Recognition of Caulobacter CheW by a helical minibinder

A tyrosine on a loop, just past a strand that ends in phenylalanine, is the landmark of this site on the chemotaxis protein CheW from Caulobacter. Around it lie valines, open backbone groups and scattered charges, and facing it is a minibinder of 92 residues. Every structure and every effect on binding described here comes from a predictive model's assessment of the interface, not from measurement.

Target sequence: MSARDYVTLRVGGHLFGLDALVVHDVFYPRNITPVPLAPPEIIGVLNLRGRIVTAVCARARLAMKPRDPAARPAKAVGLELGGDHYGLVVDEVESVVKLDPVDLIPPPDNLPVRWAEIIPGVFRLPEGLLVVLDASKLITGGAGHYGAAA

Starting binder sequence: NEEEDAEEDEKELEKLLEKLEKKADKDENLSEEEKEKFKKIAKKFLKKFKKLPPRRKKRVLKHLIDSVKDNGEESEDGLKDIGINMILLMRQ

Modelled complex:
């Protein structure tokens, strides 16, 4: 396996990585319309330059507390999974780094059990751990999930 | 024609990148290392852009312009986000 690019982002103070192959862009999620009866992690839908995007809360998927309303505006990472468009709402997006998947190691035992279901592994970096997220499992919760817009 | 449109798109990109680099030089929230990283990304982006087919140049340029409007004018992280989007566009 050759090196891959990872988009790095912050959620609840932790550093996460997504394989850049599924990431289209970074944007500010604005004008989100709630979807009635949607699961709690679905913030709603928004129109991004003519596309309907389902906004998914990373904090909710990771069983974290909601963002402080006084904090800086949230960012979103645009994803395409199975032909559907999602915006993963995160606290910050930091950079793109190139890492070799051969260096991915199992998550340490001290991570929440809930994260283990959606974390294939971590990278040890000089500045700390980069926790890799499986985008598909993060968005769908491990089952077929429709993020269809209203 | 397509060749004239592609030349205009290249000039428009060059002007946009020059504007963004000047903005980076004046940004008090960016370190010198971050400013140089942005300039290296912009240089690589322009180089790859010049090799694109004319129709794809138009689409890529529009995507970058939209990214600048969404991210670049109001926030401390705007230039970093634009740099990330340039990297993502280069992969596509």
């Amino acid at each position: 396996m050759s090196a891959r690019d990872y988009v790095t982002l912050r959620v609840g103070g932790h550093l996460f990585g997504l394989d850049a192959l599924v990431v289209h862009d970074v944007f500010y999620p604005r004008n989100i319309t709630p979807v009635p009866l949607a699961p709690p992690e679905i913030i709603g839908v928004l129109n991004l330059r003519g596309r309907i995007v389902t906004a998914v809360c990373a904090r909710a998927r990771l069983a974290m507390k909601p963002r402080d309303p006084a904090a800086r505006p949230a960012k979103a990472v645009g994803l395409e999974l199975g032909g559907d468009h999602y915006g993963l709402v995160v606290d910050e997006v930091e950079s793109v780094v190139k890492l070799d998947p051969v260096d991915l190691i199992p998550p340490p035992d001290n991570l929440p059990v809930r994260w283990a279901e959606i974390i294939p592994g971590v990278f040890r970096l000089p500045e700390g751990l980069l926790v890799v997220l499986d985008a598909s499992k993060l968005i769908t919760g491990g089952a077929g999930h429709y993020g269809a817009a209203a | 024609n397509e060749e004239e449109d592609a030349e205009e798109d290249e000039k428009e990109l060059e002007k946009l990148l020059e504007k963004l680099e000047k903005k980076a030089d004046k940004d008090e929230n960016l370190s010198e290392e971050e400013k140089e990283k942005f300039k290296k990304i912009a240089k690589k982006f322009l180089k790859k852009f010049k090799k694109l087919p004319p129709r794809r140049k138009k689409r890529v340029l529009k995507h970058l312009i939209d990214s600048v409007k969404d991210n670049g004018e109001e926030s401390e992280d705007g230039l970093k986000d634009i740099g990330i989007n340039m990297i993502l566009l280069m992969r596509q």

The binder meets the target with its third and fourth helices and the loop between them, where S75 touches that tyrosine, target Y28. Each round makes one or more substitutions in the template, the best binder so far, and is judged against it.

The first round, I84->M, is disfavored by the calculation. In the binder's fourth helix, isoleucine rests against the target's strand residues S95 and V96. Methionine keeps both and also reaches target E94, while binder D81 settles against target K75. The added contact does not explain the setback, though a flexible chain may fit less snugly than a branched one.

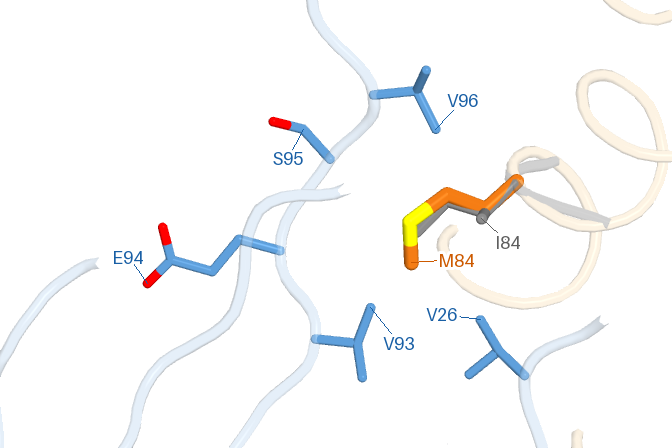
I84->M beside target E94, S95 and V96, with the old side chain in gray, the new one in orange and target residues in blue. These views use one predicted model apiece and draw its polar contacts as dashes; the text follows the consensus of the predictions, so the two can differ.

D77->G leaves predicted binding about the same. The aspartate, in the fourth helix, forms salt bridges with target R72 and K75, and glycine has no lasting contact. These ion pairs seem to add little, perhaps because water competes for them. The template is unchanged.

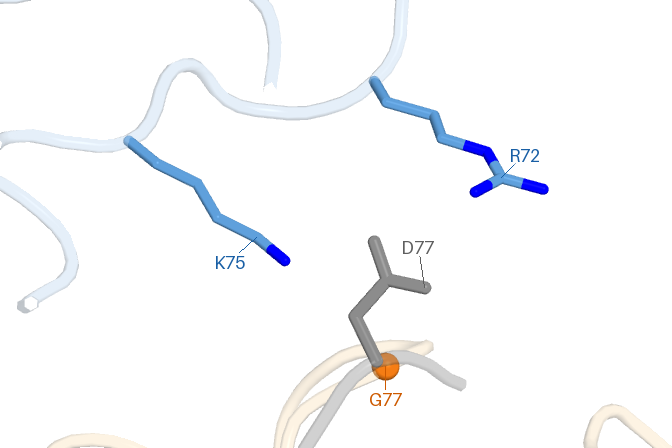
D77->G with target R72 and K75.

With I84->L, the binder is less likely to bind, by the model. Leucine still touches target S95 but loses V96. The two side chains are isomers, so shape is the likely cause: moving the branch outward gives up a nonpolar partner.

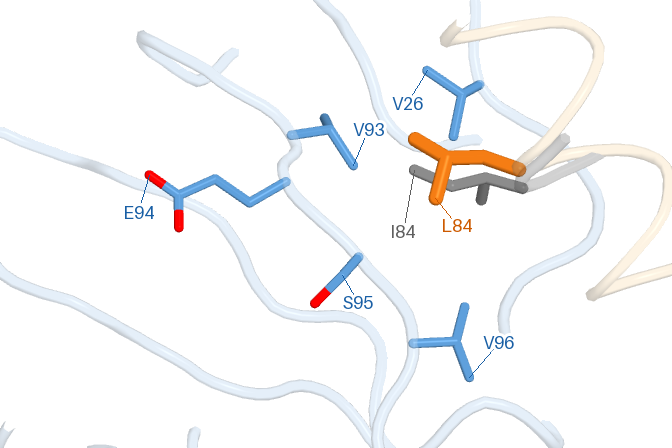
I84->L with target S95 and V96.

D70->Y, in the third helix, is predicted to diminish binding. A salt bridge to target R49 gives way to ring contacts with target F27 and L48. Binder N71 also gains F27, but binder D66 loses its own bridge to R49 and I84 slips off target V96. The bulky ring may win its contacts by unsettling the rest of the interface.

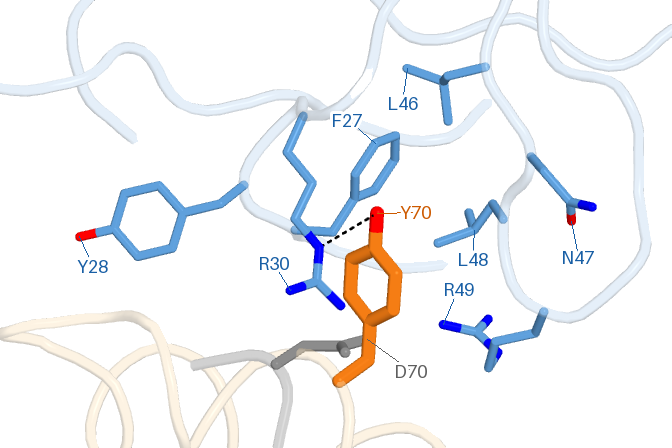
D70->Y with target F27, L48 and R49.

The next round combines S75->R, D77->N and L88->N, and the calculation strongly disfavors it. The model can no longer place the binder reliably. In the template, S75 hydrogen-bonds to target Y28, D77 pairs with R72 and K75, and L88, in the fourth helix, lies against target V23 and D25. Since glycine is tolerated at 77, suspicion falls on the other substitutions, though neither is tested alone.

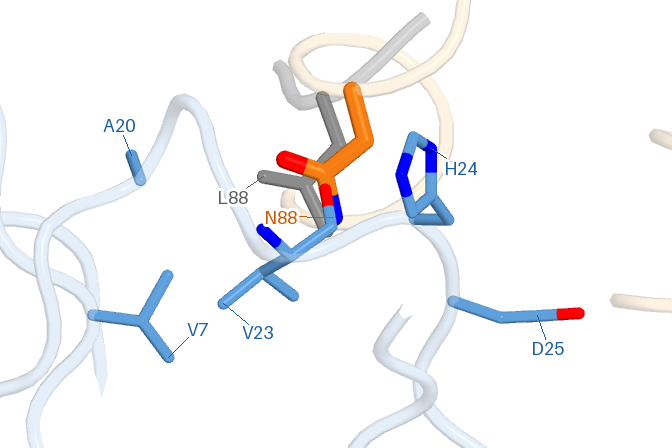
L88->N with target V23, H24 and D25.

Together, S75->F, N85->M and I87->M lower predicted binding. Phenylalanine loses the serine's hold on target Y28. Methionine at 85, in the fourth helix, touches target H24 and D25 but cannot replace the asparagine's hydrogen bond to the backbone of V26. Position 87 keeps target V96. Binder H63 gains a hydrogen bond to D25, while L88 loses V23 and D25. Any of these losses could contribute.

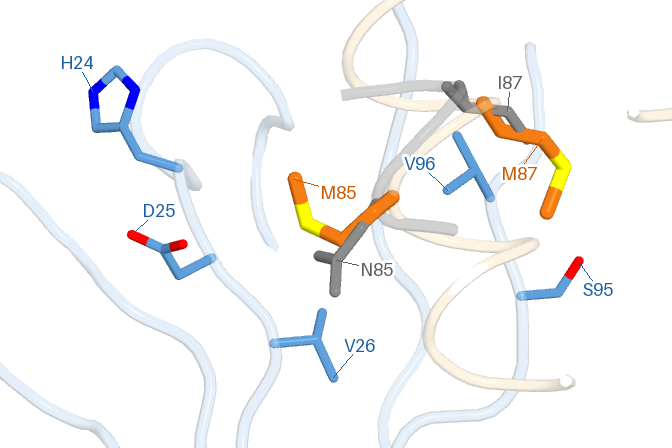
N85->M and I87->M with target H24, D25, V26 and V96.

I84->T makes binding less likely in the model. Threonine branches as isoleucine does, but it is shorter and polar, and only grazes target V26 and V96. Branching evidently needs enough nonpolar bulk behind it.

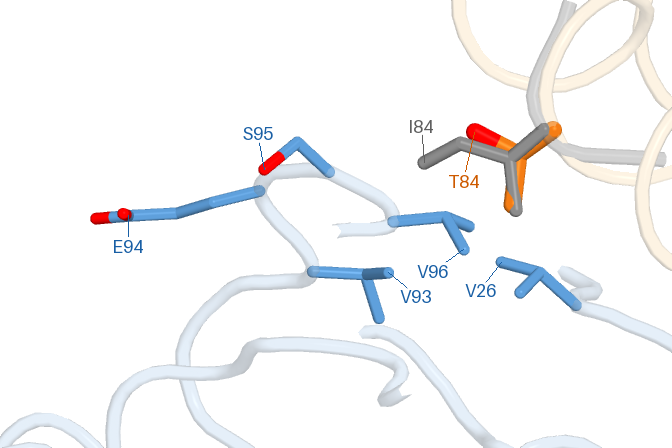
I84->T with target V26, S95 and V96.

D70->S, D81->E and L88->Y are jointly predicted to diminish binding sharply, leaving no dependable model of the complex. Serine removes the charge that paired with target R49. Glutamate lengthens a fourth-helix side chain that lay against target V26 and bridged to K75, and tyrosine puts a large ring where leucine met V23 and D25. Crowding is plausible, but the blame cannot be divided.

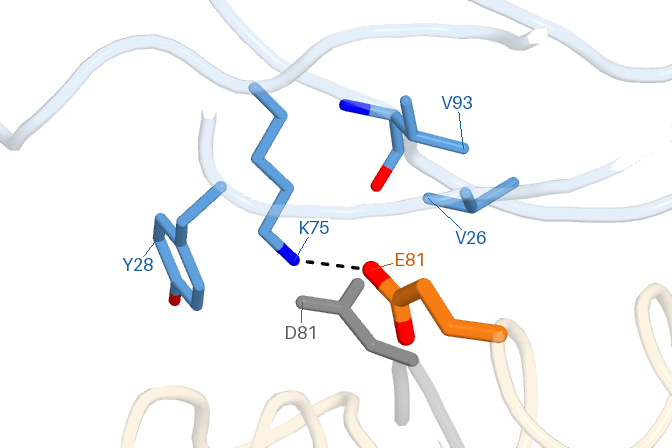
D81->E with target V26, Y28 and K75.

The calculation heavily disfavors I84->Q. Where isoleucine covered target S95 and V96, there is now an amide, and the binder finds no convincing position. Methionine, of similar length, costs less, which suggests that polarity is especially unwelcome beside these valines.

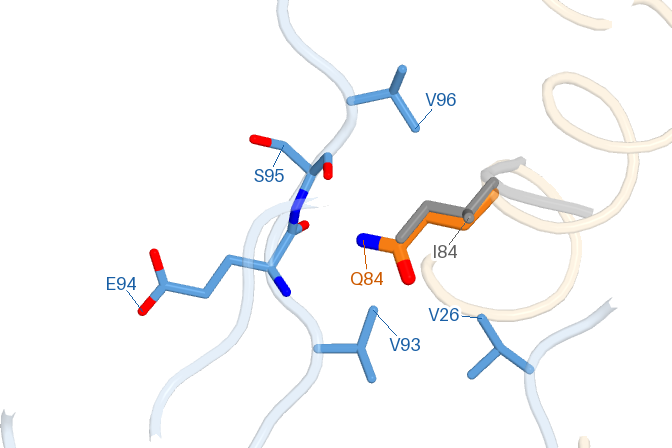
I84->Q with target V26, S95 and V96.

N71->L, in the third helix, is predicted to boost binding. Asparagine donated a hydrogen bond to the backbone of target V26, whereas leucine lies against F27 and Y28. Binder D66 and D70 give up their salt bridges to target R49, and D70 turns to the backbone of Y28 and the charge of R30. Covering the aromatic pair with a nonpolar side chain, along with this rearrangement, appears to outweigh the lost polar bonds. This design becomes the template.

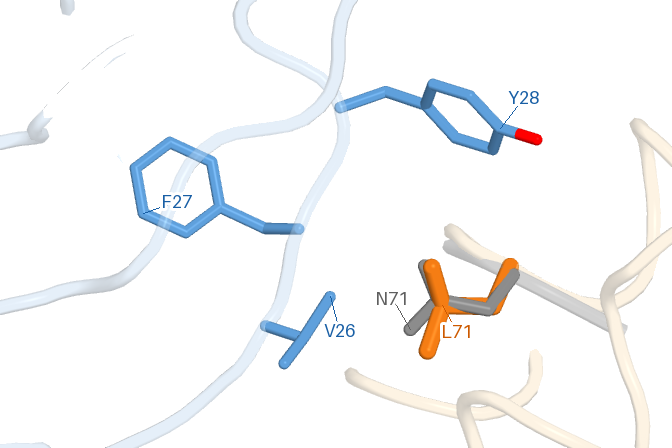
N71->L with target V26, F27 and Y28.

With D70->E, L71->P and D81->G, the binder is much less likely to bind, by the model. Glutamate keeps the salt bridge to target R30 but loses the hydrogen bonds to Y28 and R30. Proline leaves F27 and Y28 for R30, and glycine scarcely reaches V26 or K75. Binder I84 picks up target V26 and V93, but other contacts fall away. Proline and glycine also tend to destabilize helices, so the fold itself may suffer.

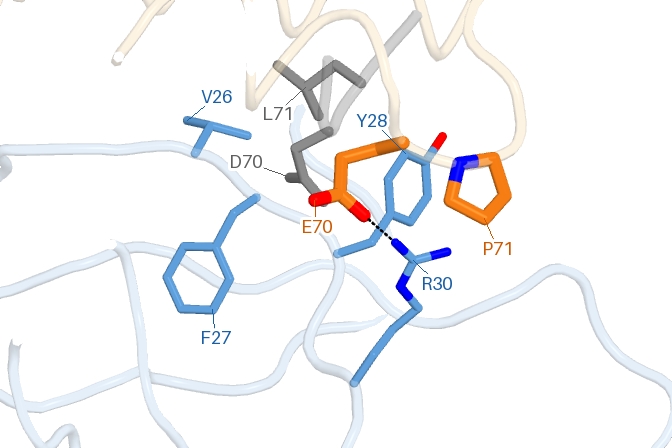
D70->E and L71->P with target F27, Y28 and R30.

A round of D70->S, E74->R and I87->M is disfavored by the calculation. Serine only brushes target Y28 and R30, where aspartate bonded to both. In the binder's loop, E74 formed a salt bridge with R30. Arginine keeps its contact with Y28 and adds target P73, but sets a positive charge beside R30. Methionine at 87 retains V96. The loss of both acidic partners of R30 is a plausible cause.

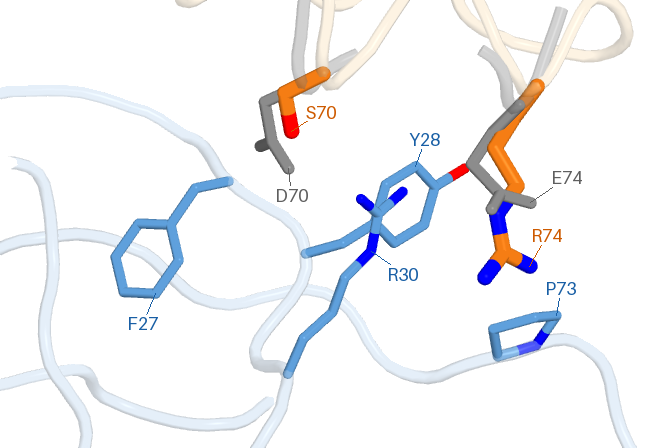
E74->R and D70->S with target Y28, R30 and P73.

K19->Y, P53->S and D70->N together raise predicted binding. Positions 19, in the first helix, and 53, in a loop, make no lasting contact with the target before or after. Asparagine at 70 gives up the salt bridge to target R30 but keeps the backbone hydrogen bonds with Y28 and R30, and it now lies against F27 and Y28. Binder H63 gains target R49 and D81 gains K75, while E74 leaves Y28. A neutral amide may sit more comfortably beside the rings, although the distant substitutions could share the credit. All three pass into the template.

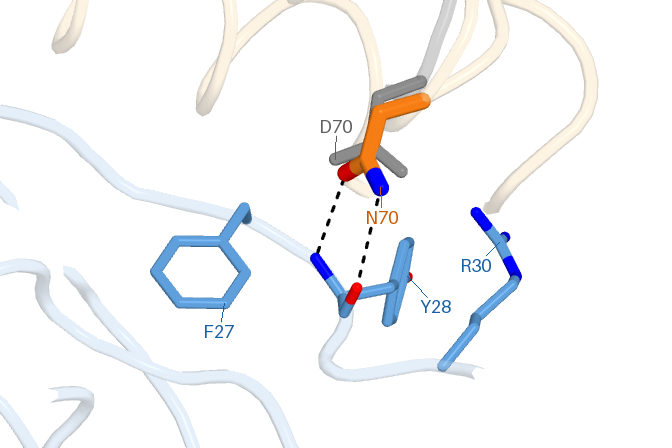
D70->N with target F27, Y28 and R30.

Predicted binding falls steeply with D77->L, L88->Y and R91->H. Leucine at 77 abandons target R72 and K75. Tyrosine at 88 keeps V23 and H24 but loses D25. Near the end of the fourth helix, histidine touches target L21 in place of the arginine's salt bridge to D5 and contact with A20. Binder I84 also loses S95, and new contacts from E73 and E74 in the binder do not compensate. This end of the helix may be seated less well.

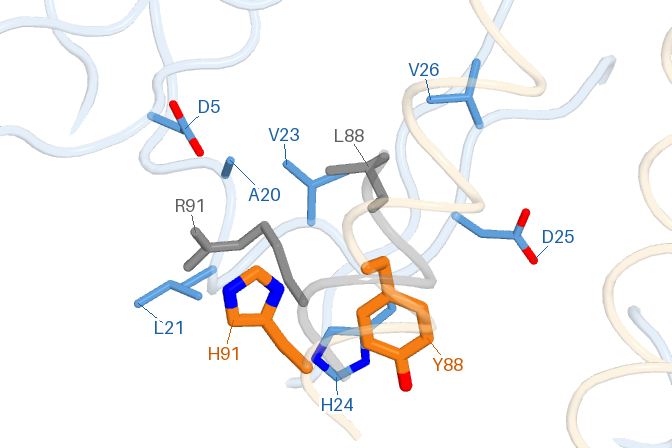
L88->Y and R91->H with target D5, A20, L21, V23 and D25.

The combination of D66->I, E76->M and I84->N is strongly disfavored in the model. Isoleucine at 66, in the third helix, still touches target R49, while methionine at loop position 76 drops a salt bridge to target R72. Asparagine at 84 keeps V96 and exchanges S95 for a hydrogen bond to the backbone of E94. The earlier polar substitutions at 84 make it a likely culprit, though it is not isolated here.

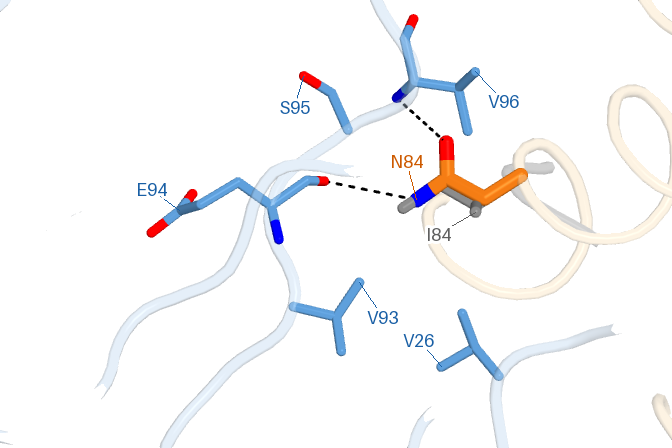
I84->N with target E94, S95 and V96.

D27->N is favored by the calculation. This binder loop residue has no lasting contact with the target in either form, so contacts do not explain the gain. Removing a negative charge might affect the binder's own fold or its overall electrostatics. The substitution is kept.

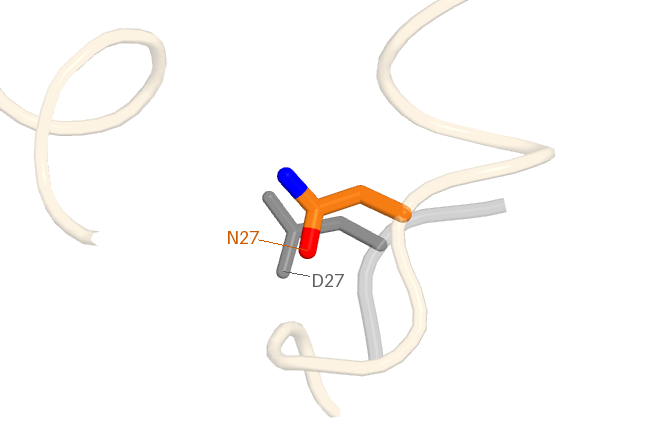
D27->N in the binder, with no target residue near enough to be drawn.

The best design overall carries K19->Y, D27->N, P53->S, D70->N and N71->L. By the model, it is far more likely to bind than the starting sequence, and its interface is predicted with confidence.

Final binder sequence: NEEEDAEEDEKELEKLLEYLEKKADKNENLSEEEKEKFKKIAKKFLKKFKKLSPRRKKRVLKHLIDSVKNLGEESEDGLKDIGINMILLMRQ

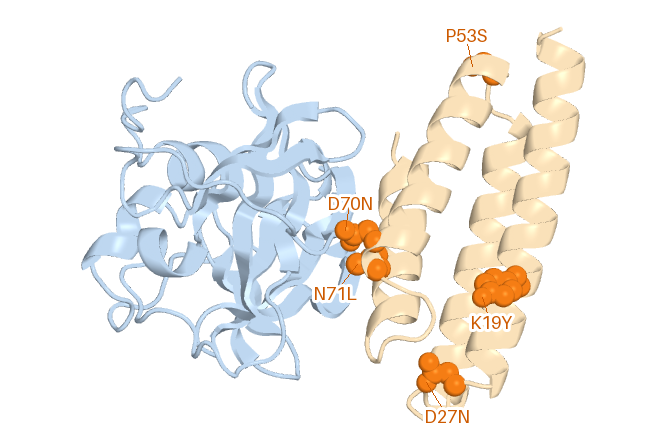
The final complex, with the target in pale blue, the binder in pale orange and side chains that differ from the start as orange spheres.

The predictions favor a binder that covers two nonpolar patches on CheW. Target F27 and Y28 suit leucine at binder position 71, alongside an asparagine at 70 that bonds to the target backbone. Target S95 and V96 suit isoleucine at 84, preferred over every alternative tried, with I87 also on V96.

On the less direct evidence of combined substitutions, the model also favors keeping binder D81 against target V26 and K75, N85 bonded to the V26 backbone, L88 on V23 through D25, and R91 paired with D5. The charge at binder 77 appears dispensable. The calculation argues most clearly against polar side chains at 84 and a tyrosine at 70, and more tentatively against tyrosine or asparagine at 88, proline at 71, glycine at 81 and a positive charge beside target R30.